# Side-chain swaps in a minibinder for a peptidase M48 domain

A tyrosine sits amid leucines on a helix of the target, a peptidase M48 domain-containing protein from Rhodophyticola porphyridii, with a glutamate one turn away. A 63-residue, three-helix minibinder was modelled against this surface.

Target sequence: MNAYAAQMNASLTFLYLHELAHHTLGHLESGNRTLSISREQEAAADRWAIRIMVESDLAAPAAALPMMRFLVLLGGETLEDERRSTHPLGMRRMRDSMRYAAELHRRRGDHELADETLDAMEAAEEFMP

Starting binder: MSREELREAVRENFRELRRAGPEVSPEVKREIFERLRERYRKMPPFSRPIEIELELLEEEMNR

Here is the predicted structure of the unmutated complex.
Amino acid sequence: MNAYAAQMNASLTFLYLHELAHHTLGHLESGNRTLSISREQEAAADRWAIRIMVESDLAAPAAALPMMRFLVLLGGETLEDERRSTHPLGMRRMRDSMRYAAELHRRRGDHELADETLDAMEAAEEFMP
Amino acid sequence: MSREELREAVRENFRELRRAGPEVSPEVKREIFERLRERYRKMPPFSRPIEIELELLEEEMNR
Repeated sequence: MNAYAAQMNASLTFLYLHELAHHTLGHLESGNRTLSISREQEAAADRWAIRIMVESDLAAPAAALPMMRFLVLLGGETLEDERRSTHPLGMRRMRDSMRYAAELHRRRGDHELADETLDAMEAAEEFMP
Repeated sequence: MSREELREAVRENFRELRRAGPEVSPEVKREIFERLRERYRKMPPFSRPIEIELELLEEEMNR
């Protein structure tokens, strides 16, 4: 499979599972709209999606990195105060997701894949404005 | 990569999600795809991979 297609498919898989996580974790009930809760709910959905990707051997989380940055920022919540941050909220979520993915890879004995995941994350951070 | 090859790669990805991913009711699947469609609409128009993904999201919603 072409690397570009693999990256697009990993991004789609992550976004699909992320949205499913909101349903599964009860985030879509009325009245659950505070900024603090929304941020925690987004992080929980990210981790849930990453766990399913790793445990079910779906697309590799690191392959989603190039598009995840772009897609998360474009589809992110408008409640963030970005005027005070040089790092968008999507960057923190991307970094935390890759750290979690690497942790899961290590728990499964996939140490080379864990190292590759963290290397990819660090490379992606170096090209951030 | 040709447009058709990319389309087949995305179709295979949906097959893999149906086979290996969590079970999802038709109602929940529709809600998810509507949310994904909204996210993709905010992306730059005329990007070939995004257009193909939107097309196949619609196809998957109608299964």

All structures and outcomes here came from computational prediction, and real binding may differ. Each trial made one or more swaps in the binder and was compared with the incumbent, the best design so far.

## Trial 1: A to F at position 9, G to V at position 21

After these swaps, predicted affinity was higher. In the binder's first helix, A9 had made a backbone hydrogen bond with target N9, whereas F9 rested on target A5. Loop residue G21 had no stable partner, but V21 reached target L20. Either new hydrophobic contact could explain the gain, and both swaps were carried forward.

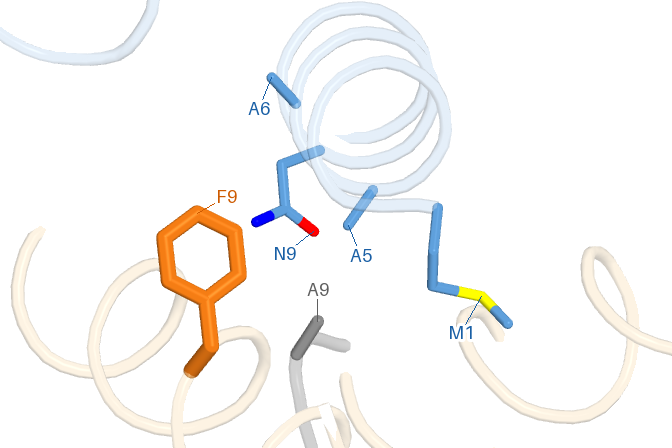
A to F at position 9 near target M1, A5, A6 and N9, with the old side chain gray, the new one orange and target residues blue. Only one of the repeated predictions is pictured each time, with dashes for its possible hydrogen bonds; the text follows the consensus of the predictions, so the two can differ.

## Trial 2: F to L at position 9, R to D at position 39

The modelled interaction suffered, and the pair was dropped. Binder L9 touched target M1 instead of A5. In the second helix, R39 had lain against target L15 and formed a salt bridge with E19; D39 put a negative charge beside that glutamate. Repulsion was a plausible cause, though it was not tested alone.

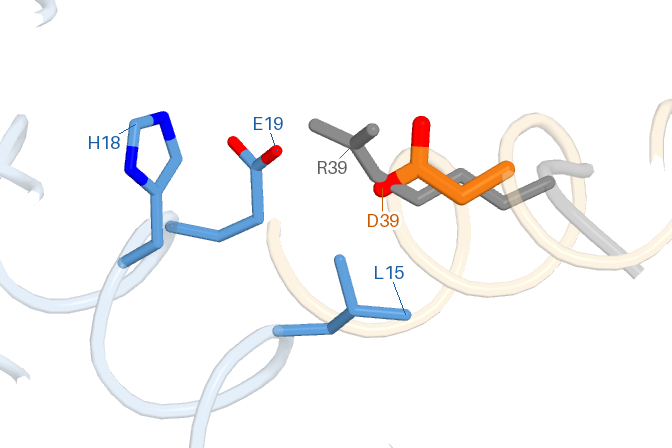
R to D at position 39, with target L15, H18 and E19.

## Trial 3: E to N at position 53

Introduced into the incumbent, E to N at position 53 produced a predicted loss in binding and was discarded. This third-helix residue kept its contact with target M8 and added L12, so the contacts did not explain the loss.

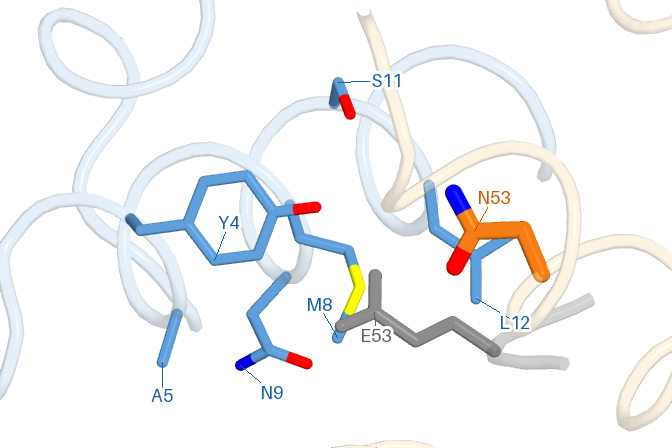
E to N at position 53, with target residues including M8 and L12.

## Trial 4: F to R at position 14, V to L at 21, R to S at 35, L to D at 57

These swaps greatly weakened predicted binding, leaving no reliable pose, and were rejected. Binder F14, V21 and L57 had covered target L12, L20 and Y16 respectively, while R35 had paired with target E19. Putting charges at two hydrophobic contacts while removing a salt bridge probably cost too much.

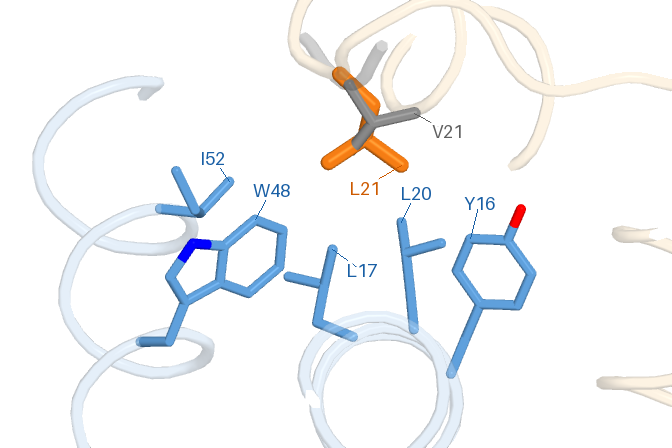
V to L at position 21, with target residues including Y16, L17 and L20.

## Trial 5: I to Y at position 32, Y to V at position 40

With this pair, computed affinity was far lower and the pose uncertain, so the incumbent stayed. In the second helix, I32 had nestled among target Y16, E19, L20 and H23, and Y40 had touched target L12. Tyrosine may have crowded the first site, or valine fallen short at the second.

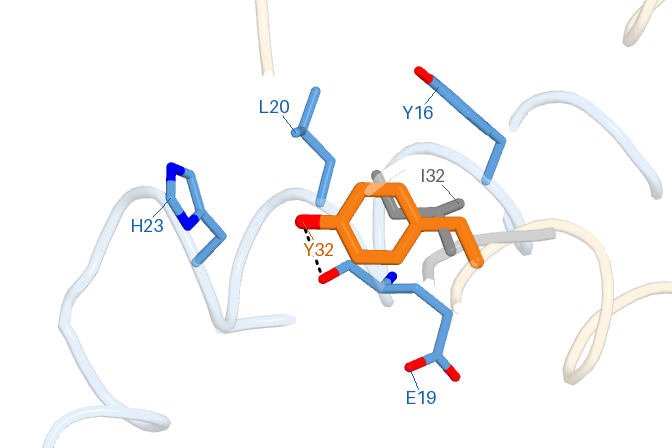
I to Y at position 32, with target Y16, E19, L20 and H23.

## Trial 6: E to T at position 31, L to F at position 57

The predicted interaction was essentially unaffected, and neither swap was kept. Binder E31 had only grazed target H23 and R33, and T31 had no lasting partner. F57 preserved the leucine's contact with target Y16 and added L12, suggesting room for a ring without a clear reward.

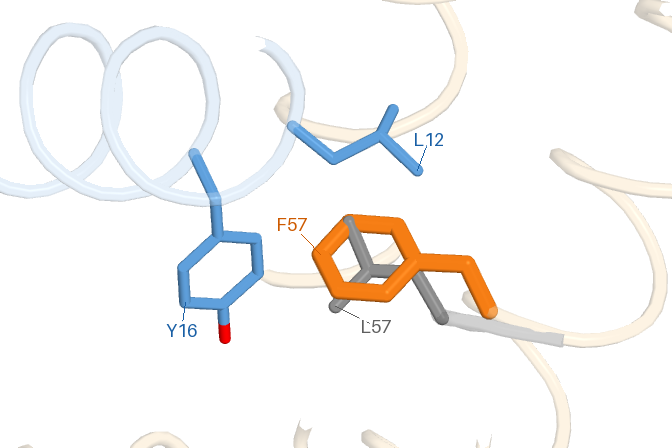
L to F at position 57, with target L12 and Y16.

## Trial 7: V to I at position 24, E to T at 31, L to Y at 36, L to E at 57

In the incumbent, this set produced a large predicted loss in binding, with no dependable pose, and was dropped. Binder V24 had touched target L20, L36 had covered L15 and Y16, and L57 had also met Y16. As T31 had been tolerated in trial 6, likelier causes were extra bulk at 36 or a charge at 57.

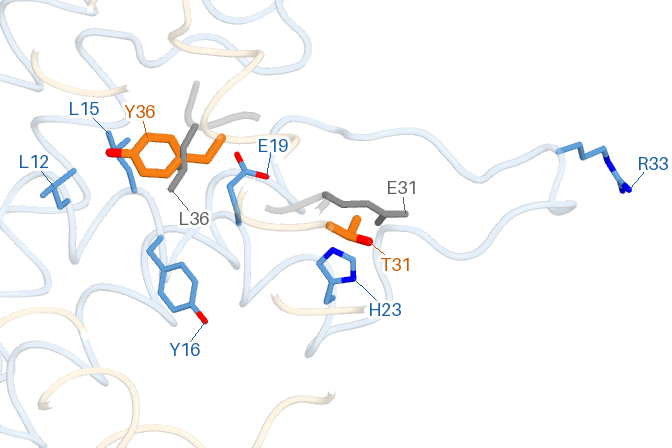
L to Y at position 36 and E to T at position 31, with target residues including L15, Y16, H23 and R33.

## Trial 8: L to T at position 36

L to T at position 36 sharply weakened modelled binding and was rejected. The leucine had pressed against target L15 and Y16, but the shorter, more polar threonine merely brushed L12, L15, Y16 and E19. Binder M61 also lost target Y16. This isolated swap suggested that the site needed leucine's hydrophobic reach and shape.

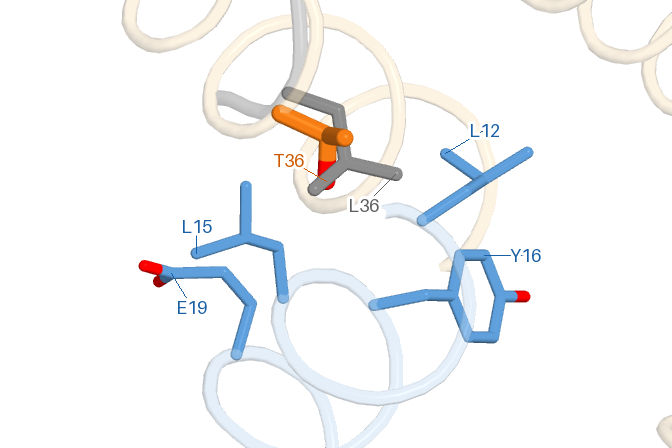
L to T at position 36, with target L12, L15, Y16 and E19.

## Trial 9: F to V at position 9

After F to V at position 9, predicted affinity was about the same, and F9 stayed. Valine touched target M1 instead of A5, while binder M43 picked up target M67. The ring appeared dispensable at this edge of the site.

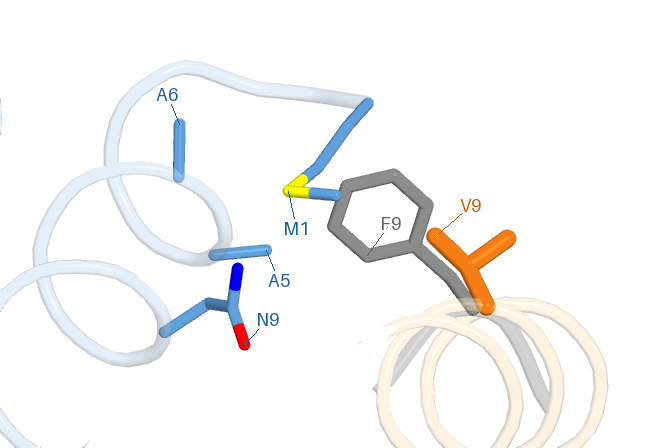
F to V at position 9, with target M1, A5, A6 and N9.

## Trial 10: V to I at position 10, A to L at 20, I to F at 32, L to F at 54

The computed interaction suffered badly, no trustworthy pose emerged, and the set was discarded. Binder V10, A20 and L54 had only skimmed the target, whereas I32 had been well surrounded beside target Y16 and L20. Every swap added bulk, so crowding was plausible, but its location was unresolved.

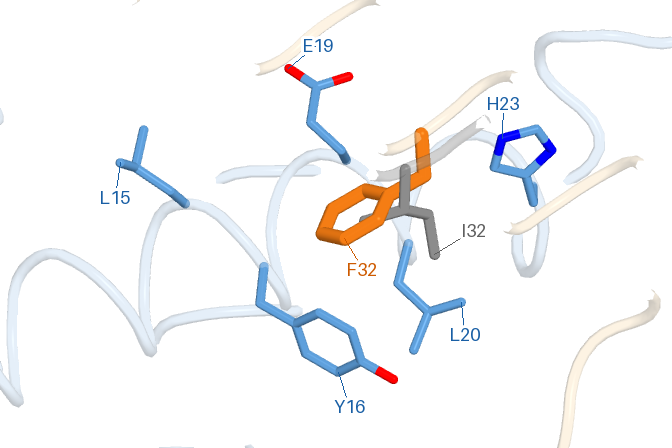
I to F at position 32, with target L15, Y16, E19, L20 and H23.

## Trial 11: I to R at position 32, P to A at position 44

Added to the incumbent, these swaps produced a steep predicted loss in binding and an unreliable pose, so both were dropped. Binder loop residue P44 had held no stable contact, which pointed toward position 32. A long, charged arginine may have fitted poorly between target Y16 and L20, despite E19 nearby.

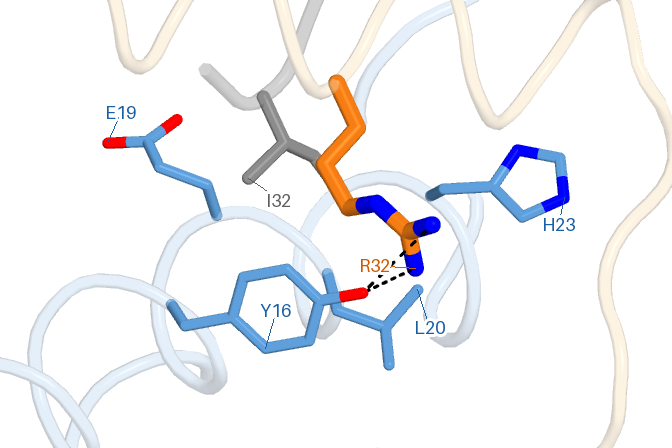
I to R at position 32, with target Y16, E19, L20 and H23.

## Trial 12: E to D at position 53

E to D at position 53 strengthened predicted binding and was carried forward. The shorter acid still touched target M8, but the binder shifted. Its L6 gained target M8 and its N13 bonded to the backbone of target A59, while its L36 lost target Y16. The benefit may have come from this repositioning, since the local contact did not explain it.

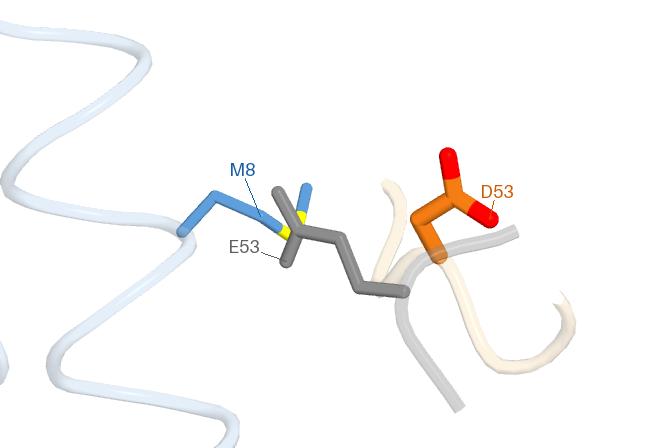
E to D at position 53 beside target M8, with the old binder laid onto the new pose.

## Trial 13: R to Y at position 39, P to V at position 49

After these swaps, modelled affinity was much the same, and neither was kept. Binder R39, which by then bonded to the backbone of target L74 and G75, gave way to a tyrosine that lay on L15 and hydrogen-bonded to E19. Position 49 traded target P66, M67 and F70 for Y4 as the pose moved again. Unlike aspartate, tyrosine could donate a hydrogen bond to the glutamate, which may explain its tolerance.

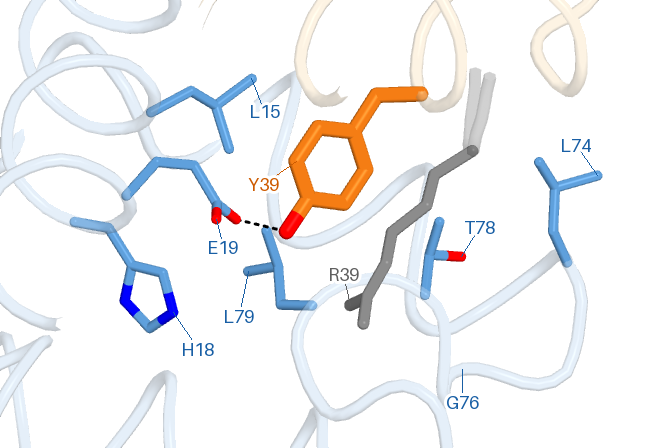
R to Y at position 39, with target residues including L15, E19 and L74.

## Trial 14: L to K at position 6, F to Y at 9, F to I at 14, E to L at 31

The predicted interaction was largely unaffected, so the incumbent remained. Binder position 6 moved from target A5 and M8 to Y4, and position 9 exchanged target N9 for M1 while keeping A5. Binder I14 loosened the hold on target L12, while L31 gained target R33. Gains and losses may have cancelled.

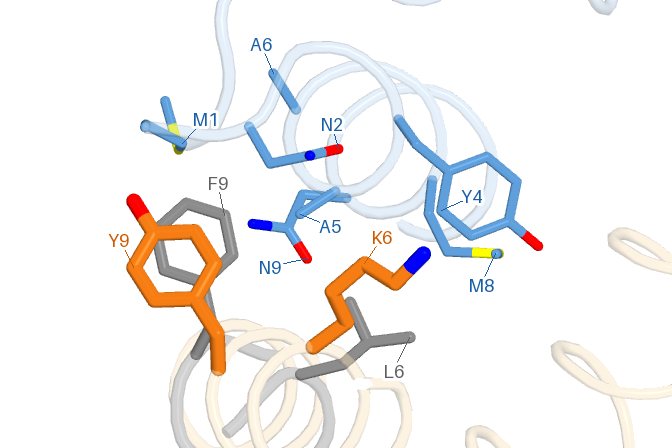
F to Y at position 9 and L to K at position 6, with target residues including M1, Y4, A5 and M8.

## Trial 15: N to G at position 13, E to R at 16, P to G at 45, D to N at 53

Introduced together, these swaps produced a predicted gain in binding, and all were carried forward. Binder G13 gave up hydrogen bonds to target T13 and A59. Where binder E16 had grazed target L58, the longer R16 bonded to the backbone of target D57. Position 45 still had no stable partner, and position 53 stayed on target M8.

The pose shifted, and no single swap could be credited. N53 had lowered predicted affinity in trial 3, so it may have been a passenger here or depended on its new context.

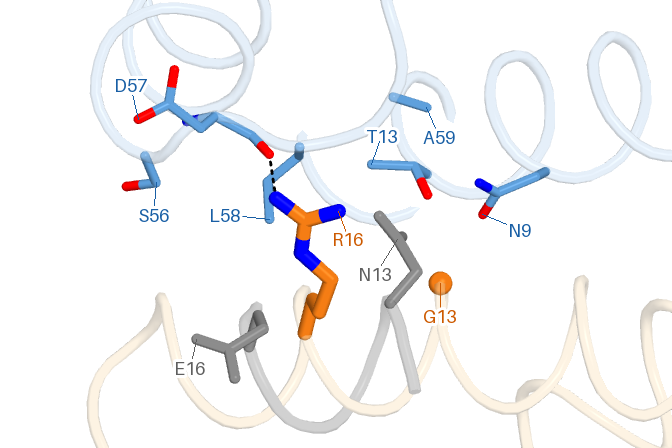
N to G at position 13 and E to R at position 16, with target residues including N9, T13, D57 and A59.

## Trial 16: V to L at position 21, F to Y at position 33

This pair markedly weakened computed binding and was rejected. Binder L21 kept target L20 and added L17, but Y33 lost the contact F33 had made with target Y16. The added hydroxyl may have been unwelcome there, although the larger leucine could also have disturbed the fit.

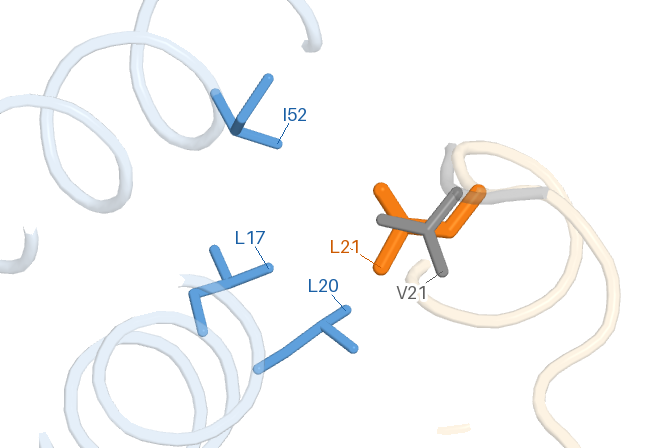
V to L at position 21, with target L17, L20 and I52.

## Trial 17: L to F at position 6, A to V at position 20

With these swaps, predicted affinity was about the same, and neither was kept. Binder position 6 traded target N2 for Y4, A5 and M8, while position 20 moved from target L58 to S56. Binder V10, F14 and V24 lost contacts, perhaps offsetting the ring's wider coverage.

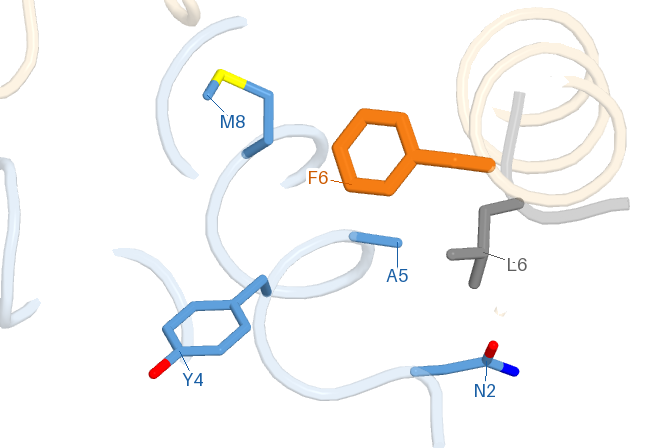
L to F at position 6, with target N2, Y4, A5 and M8.

## The final design

The best design came from trial 15 and carried F9, G13, R16, V21, G45 and N53. Its modelled interface was confident, and its predicted binding far exceeded that of the starting binder.

Final binder: MSREELREFVREGFRRLRRAVPEVSPEVKREIFERLRERYRKMPGFSRPIEINLELLEEEMNR

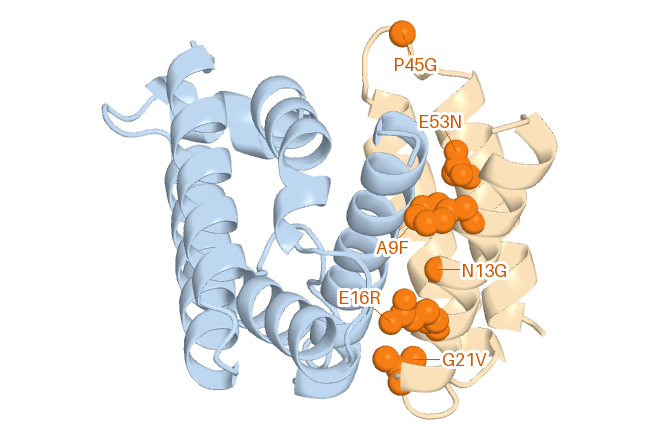
The final complex, with the target pale blue, the binder pale orange and side chains that differ from the start as orange spheres.

## What this target wants

The predictions favored hydrophobic cover over target L12, L15, Y16 and L20. Binder I32, F33, L36 and L57 carried this core, with V21 and V24 on target L20. Leucine at 36 had the most direct support. Isoleucine at 32 also looked important, since every variant replacing it fared far worse, though always alongside other swaps. Position 57 accepted leucine or phenylalanine.

Around that core, the models favored hydrogen-bond donors facing target E19, supplied by binder R35 and R39, and were compatible with an arginine at 16 reaching the target's D57 loop. Position 9 was permissive, while the preference at 53 appeared to depend on context.

The predictions argued against a small polar residue at binder position 36 and, less directly, against acids at 39 or 57, rings or charge at 32, and a hydroxyl at 33.